Researcher: I have a 72-residue minibinder against a PIN domain-containing protein from the Terrabacteria group. How does it sit on its target?

The starting design is: NKLTPREQALKAFTERLMRRIEASPVIARKMTPQYWELQMILDMVNAGGLSEEISDGIQAILEEYERMLDAQ

The target is: MSAKRVSKRLVIDASVGRSSGGEEATYPTSVHCRDFLKAVLDICHKVVMTPDIRDEWNKHQSEFARKWRSQMVAKRKFEFLDVPVNEELWNQIDLLAGTDKQRAEMFKDLRLLEAALVTDKTVISLDDNTARRFFSKAAAQVDELKDIVWVNPDKIEEEQPIEWLQNGANPEPDRQLGTWCDR

The predicted pose of the binder on its target:
């Protein structure tokens, strides 16, 4: 009897691709993003792609990210989905946003969360300071957000993102929006 | 030049499948995810510089989607 292998469908923010730079970029964030994307390519996980996510990846993708996307398509590691807008969720987030600018920024990131909710509730993003904090607070009032896993691939020591990915990309309270503690 | 003969053939194949999907509202609704992947494939082919491995993967996807359309 063999152990069942766990494959997750990951929703990856375009900023990860944008920040991965060219293959020769040496800034720590670039290295961390490239190493994470290489790990995704080599492990059993898949990546969710929607028209909204594709459009964001197209706006400012790095040389590495373009090559990586080609490899992912050829290996059939993308899951392409049509994710309709969840109007109830958008209304709830609209009530929590303080300004028109915050609302516009959070609605863009909400498309990532909607894609996660219909798949395996797992988001990869660099935006801990604004989006993760906002949605973590929102999870107190919007129950369906509580279980969404959020991992920052640039937070090597805090999140050990590649080890987490290799171990099955499992939900853990410290990574989930409802129980994430950022002071 | 810009695209190799194989890349030109992949482009034409991709565009033909997209037109077949677009031609029917019923098919377009049924194959919306496939259509989104074809758009991304078209971006890749238009950029050029595809390795043989990548080109083989694209060909297999296009042939699968053609069979899906033929079954409609």
């Amino acid at each position: 009897m063999s152990a069942k292998r766990v494959s997750k469908r990951l929703v990856i923010d375009a900023s990860v691709g944008r920040s991965s730079g060219g293959e020769e970029a040496t800034y720590p964030t670039s290295v961390h993003c490239r190493d994470f994307l290489k790990a995704v390519l080599d492990i059993c996980h898949k990546v969710v792609m929607t028209p909204d996510i594709r459009d964001e990846w197209n706006k400012h993708q790095s040389e590495f990210a373009r090559k990586w996307r080609s490899q992912m398509v050829a290996k059939r590691k993308f899951e392409f989905l049509d994710v309709p807008v969840n109007e109830e969720l958008w209304n709830q987030i609209d009530l929590l946003a303080g300004t028109d600018k915050q609302r516009a920024e959070m609605f863009k990131d909400l498309r990532l969360l909607e894609a996660a909710l219909v798949t395996d509730k797992t988001v990869i993003s660099l935006d801990d300071n604004t989006a993760r904090r906002f949605f973590s607070k929102a999870a107190a009032q919007v129950d369906e957000l509580k279980d969404i896993v959020w991992v920052n691939p640039d937070k090597i020591e805090e999140e050990q993102p590649i080890e987490w990915l290799q171990n099955g990309a499992n939900p853990e309270p410290d990574r989930q929006l409802g129980t994430w503690c950022d002071r | 030049n810009k695209l190799t003969p194989r890349e030109q053939a992949l482009k034409a194949f991709t565009e033909r499948l997209m037109r077949r999907i677009e031609a029917s509202p019923v098919i377009a609704r049924k194959m919306t995810p496939q259509y989104w992947e074809l758009q991304m494939i078209l971006d890749m082919v238009n950029a050029g510089g595809l390795s043989e491995e990548i080109s083989d993967g694209i060909q297999a996807i296009l042939e699968e989607y053609e069979r899906m359309l033929d079954a409609q």

Modeller: It uses its second and third helices. Binder Pro33, Glu37 and Met40 gather around target Phe80, while binder Ile41, Met44 and Ile61 surround target Val73. Two salt bridges accompany these contacts, joining binder Asp43 to target Arg54 and binder Glu64 to target Arg76. All structures and binding effects here are computed, with no experimental test behind them.

Researcher: Could you assess whether A9E with I54V makes this a better or a worse binder?

Modeller: Neither; predicted binding stays comparable, so the starting design remains the current lead. Position 9, in the first helix, has no lasting contact with the target as either residue. In the third helix, Val54 keeps target Ser70 but gives up Gln71 and Ala74, apparently at little cost.

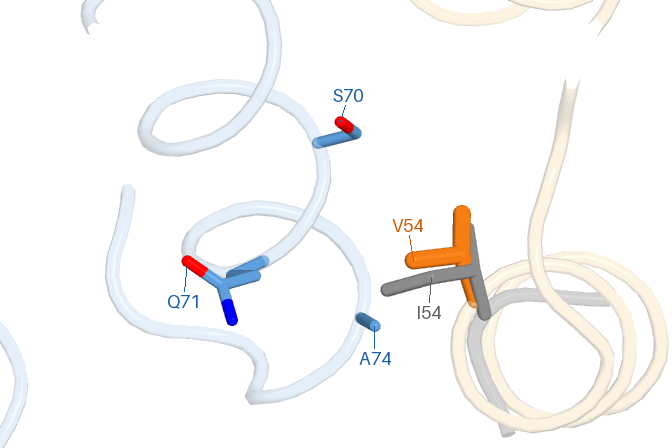
I54V is shown with the old side chain in gray, the new one in orange, and target Ser70, Gln71 and Ala74 in blue. Here and below, any dashes link polar atoms that lie close in one sampled model; a bond that most other predictions lack is treated as absent in the text.

Researcher: Would I41L give me a better binder than I have now?

Modeller: No, it is predicted to be worse, and Ile41 stays. Isoleucine in the second helix rests against target Val73, which leucine only grazes. The two are the same size, so branching probably determines the fit.

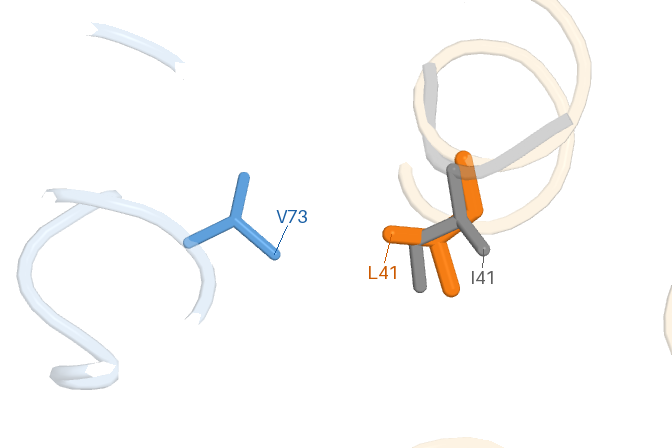
I41L is shown beside target Val73.

Researcher: Does I58F favour binding or disfavour it?

Modeller: It favours binding in the model, and this variant becomes the current lead. Ile58, in the third helix, has no consistent target contact, whereas phenylalanine reaches target Ser70, Val73 and Ala74. Binder Met44 also picks up target Arg69. The larger ring likely fills space beside the target helix's small side chains.

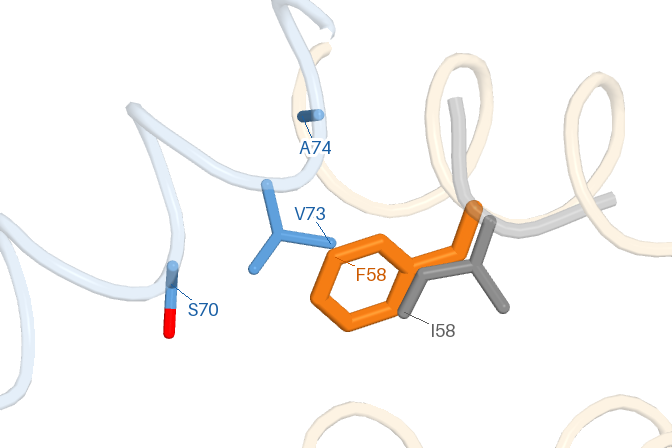
I58F is shown with target Ser70, Val73 and Ala74.

Researcher: Is the E53D variant a poorer binder than the current lead?

Modeller: No, it is predicted to be equivalent, and the lead is unchanged. Glu53, in the third helix, only brushes target Lys75, and the shorter aspartate holds no contact. Binder Met40 also loses target Phe78, without evident penalty.

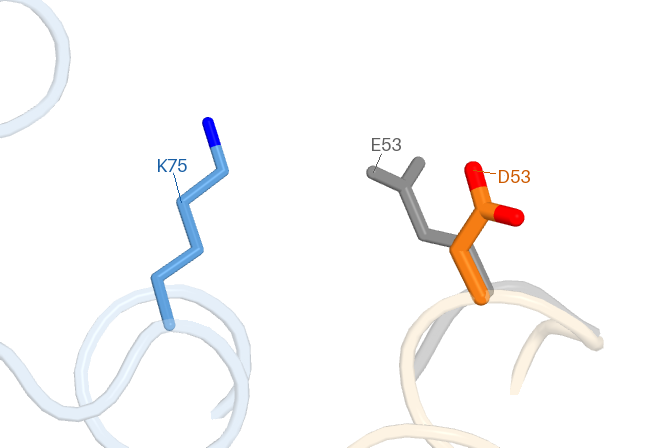
E53D is shown with target Lys75.

Researcher: Does M44L turn this into a better or a worse binder?

Modeller: A better one, by prediction, so M44L joins I58F in the current lead. In the second helix, Leu44 retains target Arg69 and Ser70 but lets go of Val73, while binder Ala47 gains target Arg66. Leucine is shorter and less flexible than methionine, which may help this end of the helix settle against the target.

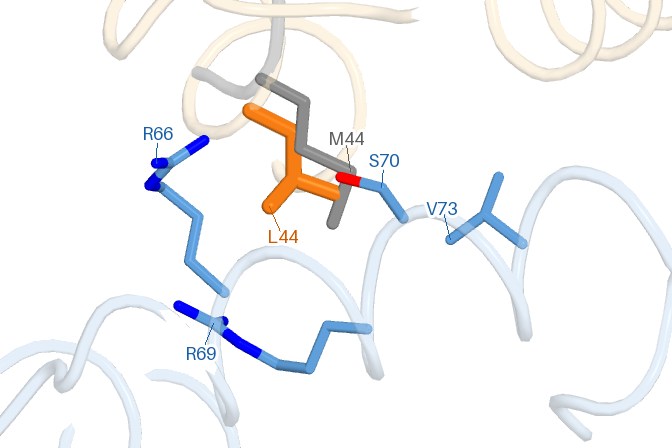
M44L is shown among target Arg66, Arg69, Ser70 and Val73.

Researcher: Would ordering G57V get me a better binder?

Modeller: No, the expected binding is equivalent, so Gly57 stays. Valine turns a glancing contact between the third helix and target Ala74 into a firm one. Target Arg76 also gains a salt bridge from binder Glu37 and a hydrogen bond from binder Tyr65. The contacts don't explain why these additions bring no benefit.

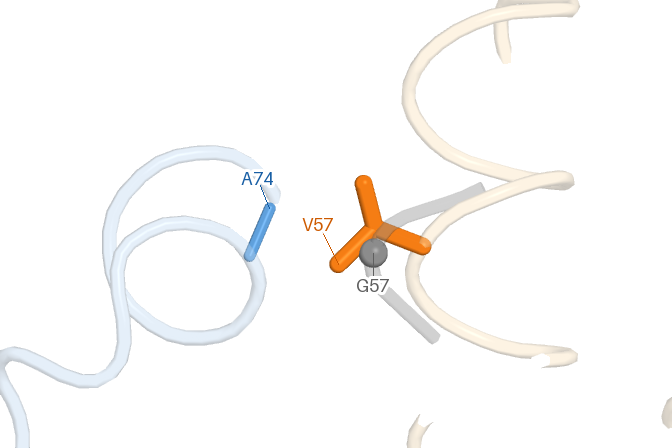
G57V is shown next to target Ala74.

Researcher: Do E37I and F58L together favour binding or disfavour it?

Modeller: They strongly disfavour predicted binding, and neither is kept. Ile37, in the second helix, still meets target Phe80, but binder Pro33 loses that ring. Leu58 keeps target Val73 and trades Ser70 for Ala74. Losing either the carboxylate or the aromatic ring could matter, and this pair cannot separate them.

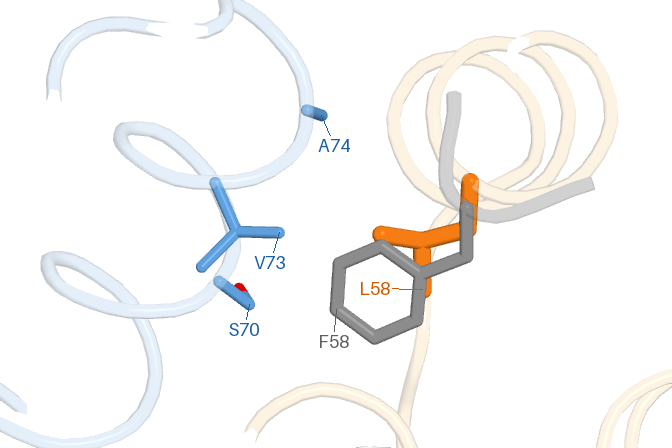
F58L is shown with target Ser70, Val73 and Ala74.

Researcher: Is Q39M a poorer binder of the target than the current lead?

Modeller: No, it is modelled as equivalent, and Gln39 stays. Both side chains lie against target Arg54 from the second helix, suggesting that this contact doesn't need the amide. Binder Trp36 adds a contact with target Phe80, to no clear advantage.

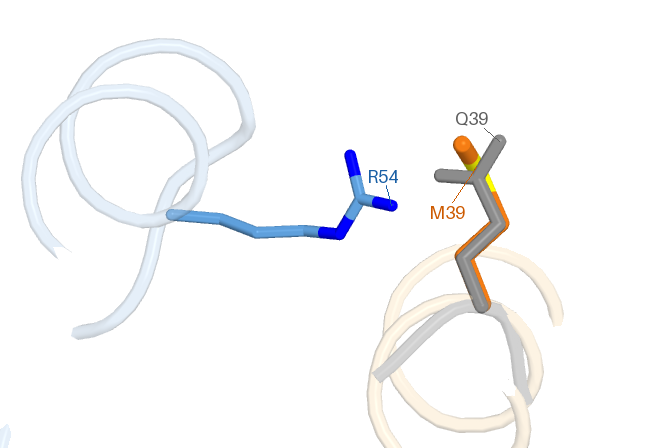
Q39M is shown beside target Arg54.

Researcher: Can you tell me whether E37D makes the binder better or worse?

Modeller: Much worse, according to the prediction, so Glu37 stays. Glutamate lies against target Phe80, while aspartate scarcely reaches it. Binder Pro33 loses Phe80 too, although binder Trp36 gains it and binder Leu44 gains target Val73. Since the charge is unchanged, glutamate's extra methylene probably matters, through reach or its greater suitability for a helix.

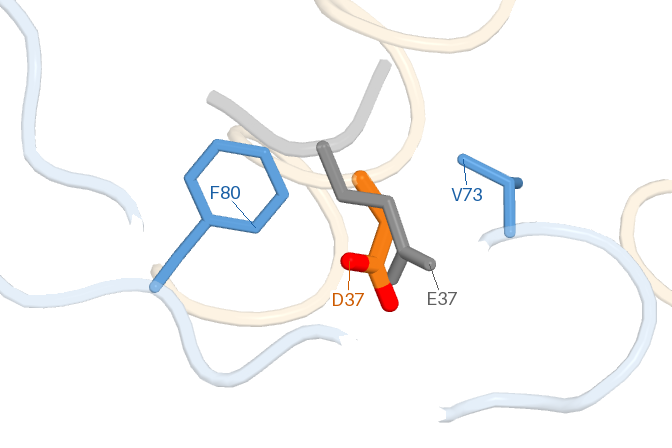
E37D is shown with target Val73 and Phe80.

Researcher: Would F58T give me a better binder than the current lead?

Modeller: No, a far worse one is predicted, and Phe58 stays. Threonine loses the ring's contacts with target Ser70 and Val73 and only skims Ala74. Binder Leu44 also loses target Ser70. A small polar side chain likely leaves empty the space that phenylalanine fills.

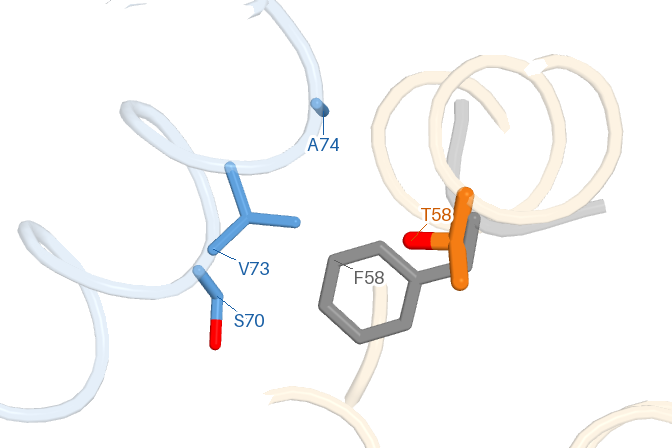
F58T is shown with target Ser70, Val73 and Ala74.

Researcher: Does pairing M40V with F58T favour binding or disfavour it?

Modeller: The pair disfavours computed binding and is set aside. In the current lead, Met40 extends from the second helix to target Met49, Arg54, Val73, Phe78 and Phe80. Valine keeps only Arg54 and Phe80, Thr58 has no stable contact, and binder Trp36 gains target Phe80. The setback is milder than with F58T alone, which the contacts don't readily explain.

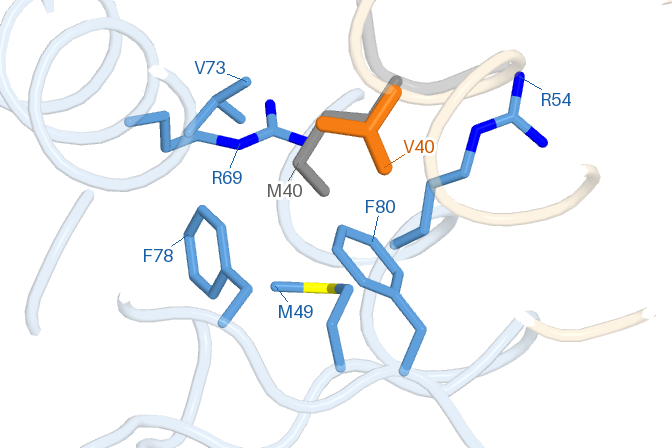
M40V is shown among target Met49, Arg54, Arg69, Val73, Phe78 and Phe80.

Researcher: Is the E64L variant a poorer binder than the current lead?

Modeller: No, its predicted binding is equivalent, and Glu64 stays. Leucine gives up the third helix's salt bridge to target Arg76 and hardly meets that residue. However, binder Glu37 forms a salt bridge to Arg76 and binder Tyr65 hydrogen-bonds to it, which may compensate.

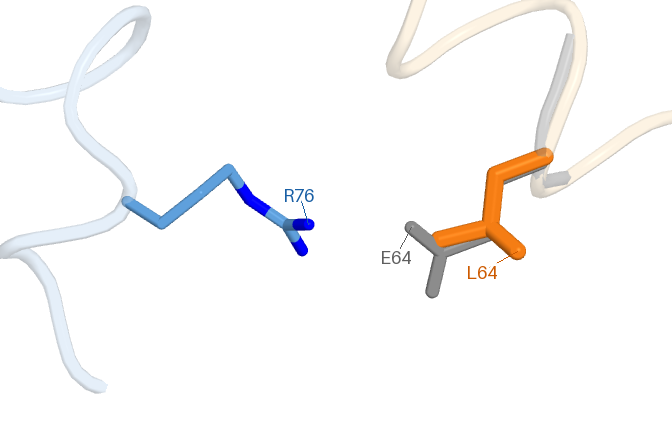
E64L is shown beside target Arg76.

Researcher: Do L50V and I54V together make a better or a worse binder?

Modeller: Neither; it stays comparable in the model, and the lead is unchanged. Leu50, in the loop before the third helix, has a faint contact with target Ser70 that valine loses. Val54 keeps target Ser70 and Gln71 and adds Ala74. Both variants containing Val54 suggest that this position tolerates a smaller hydrophobic residue.

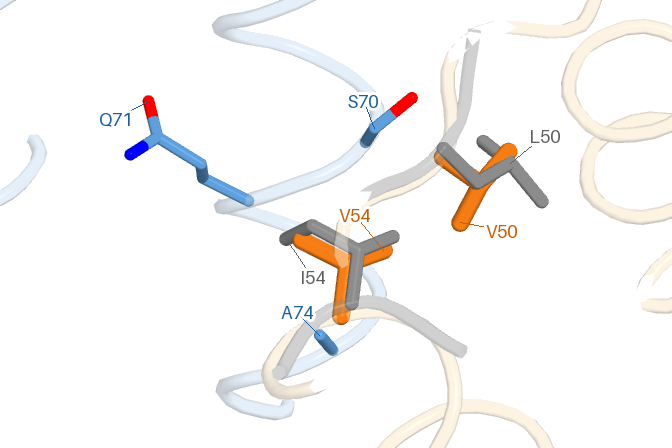
I54V and L50V are shown with target Ser70, Gln71 and Ala74.

Researcher: Would ordering I61M improve on what I have now?

Modeller: No, it is expected to bind worse, so Ile61 stays. Both residues touch target Val73 and Arg76 from the third helix, so the contacts alone don't account for it. One possibility is that flexible methionine costs more to hold in place.

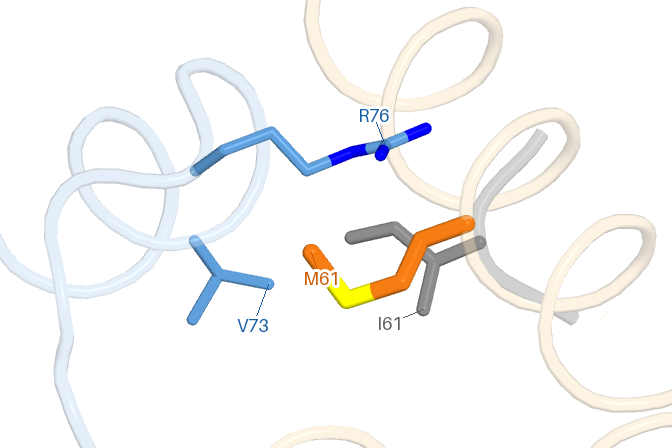
I61M is shown with target Val73 and Arg76.

Researcher: Does E37K with F58V favour binding or disfavour it?

Modeller: It heavily disfavours modelled binding, and neither mutation carries forward. Lys37 still lies against target Phe80, but Val58 loses the ring's hold on target Ser70 and Val73. Binder Leu44 and Ile54 gain target Val73 and Ala74, respectively, without rescuing it. The missing ring is a plausible cause, as is a positive charge near target Arg76, but neither is isolated here.

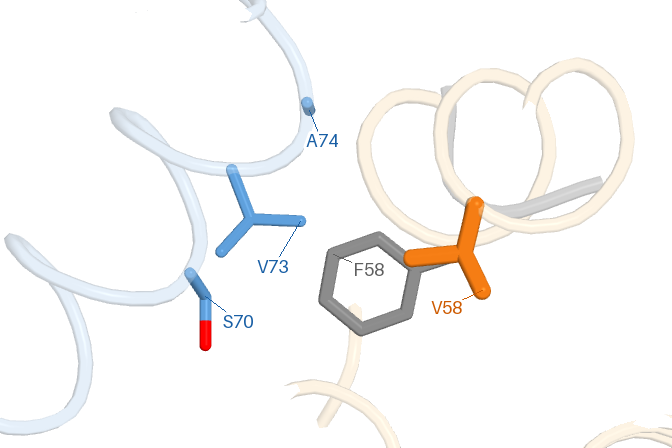
F58V is shown with target Ser70, Val73 and Ala74.

Researcher: Is the variant with W36Y and M40L a poorer binder than the current lead?

Modeller: No, it is predicted to be better and becomes the current lead. Both positions are in the second helix. Tyr36 keeps tryptophan's contacts with target Pro51, Leu81 and Asp82, adds Phe80, and hydrogen-bonds to Asp82. Leu40 drops target Met49 but retains Arg54, Val73, Phe78 and Phe80. The new hydrogen bond and a less flexible hydrophobic side chain could each help, so the credit belongs to the pair.

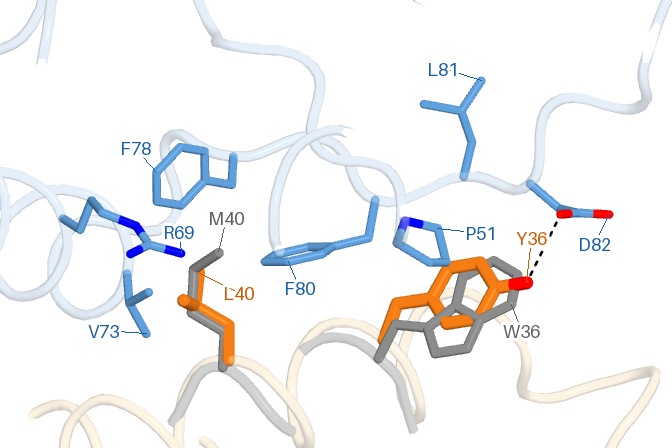
M40L and W36Y are shown among target Pro51, Arg69, Val73, Phe78, Phe80, Leu81 and Asp82.

Researcher: Could you assess whether I41V makes that binder better or worse?

Modeller: Neither; computed binding is comparable, and Ile41 stays. Valine makes only slight contact with target Val73, while binder Glu37 gains a salt bridge to target Arg76. Leucine also loosens the Val73 contact yet fares worse, so the beta branching shared by valine and isoleucine may matter, or the added bridge may offset the loss.

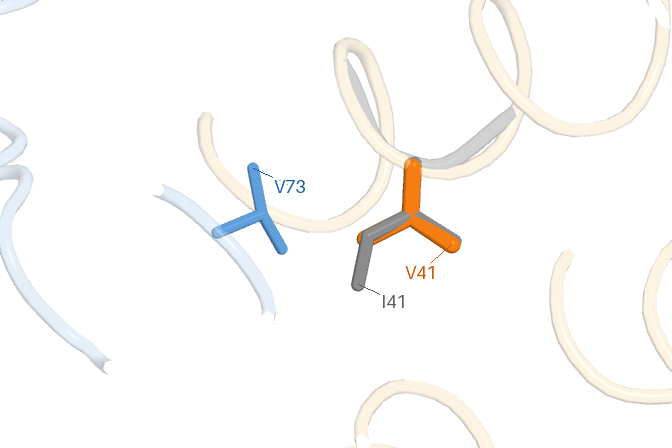
I41V is shown beside target Val73.

Researcher: Which design comes out best overall?

Modeller: The one carrying W36Y, M40L, M44L and I58F. It is predicted to bind far better than the starting design, and its interface is modelled with confidence.

Its sequence is: NKLTPREQALKAFTERLMRRIEASPVIARKMTPQYYELQLILDLVNAGGLSEEISDGFQAILEEYERMLDAQ

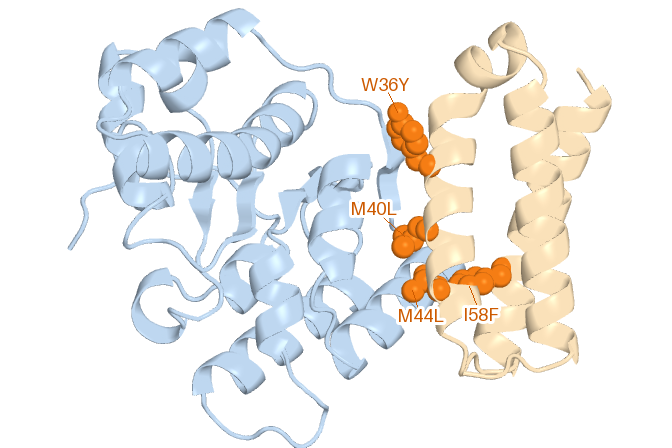
The whole final complex is shown with the target in pale blue, the binder in pale orange, and side chains that differ from the start as orange spheres.

Researcher: What does this target want from a binder?

Modeller: The predictions favour closely fitting hydrophobic side chains over target Ser70, Val73, Phe78 and Phe80. On the binder, that means phenylalanine at 58, leucine at 44, isoleucine at 61, isoleucine or valine at 41, and Tyr36 together with Leu40. They also favour glutamate at 37, long enough to lie against target Phe80. Binder Asp43 keeps its salt bridge to target Arg54 and its hydrogen bond to target Asn58, though no variant tests their importance.

The mutations to avoid, by prediction, are above all E37D and F58T, followed by I41L and I61M. Replacing Glu37 and Phe58 together also fares very poorly in both combinations. Binder positions 39, 50, 53, 54, 57 and 64 tolerate the substitutions tried without gaining from them, so an extra contact there need not mean stronger predicted binding.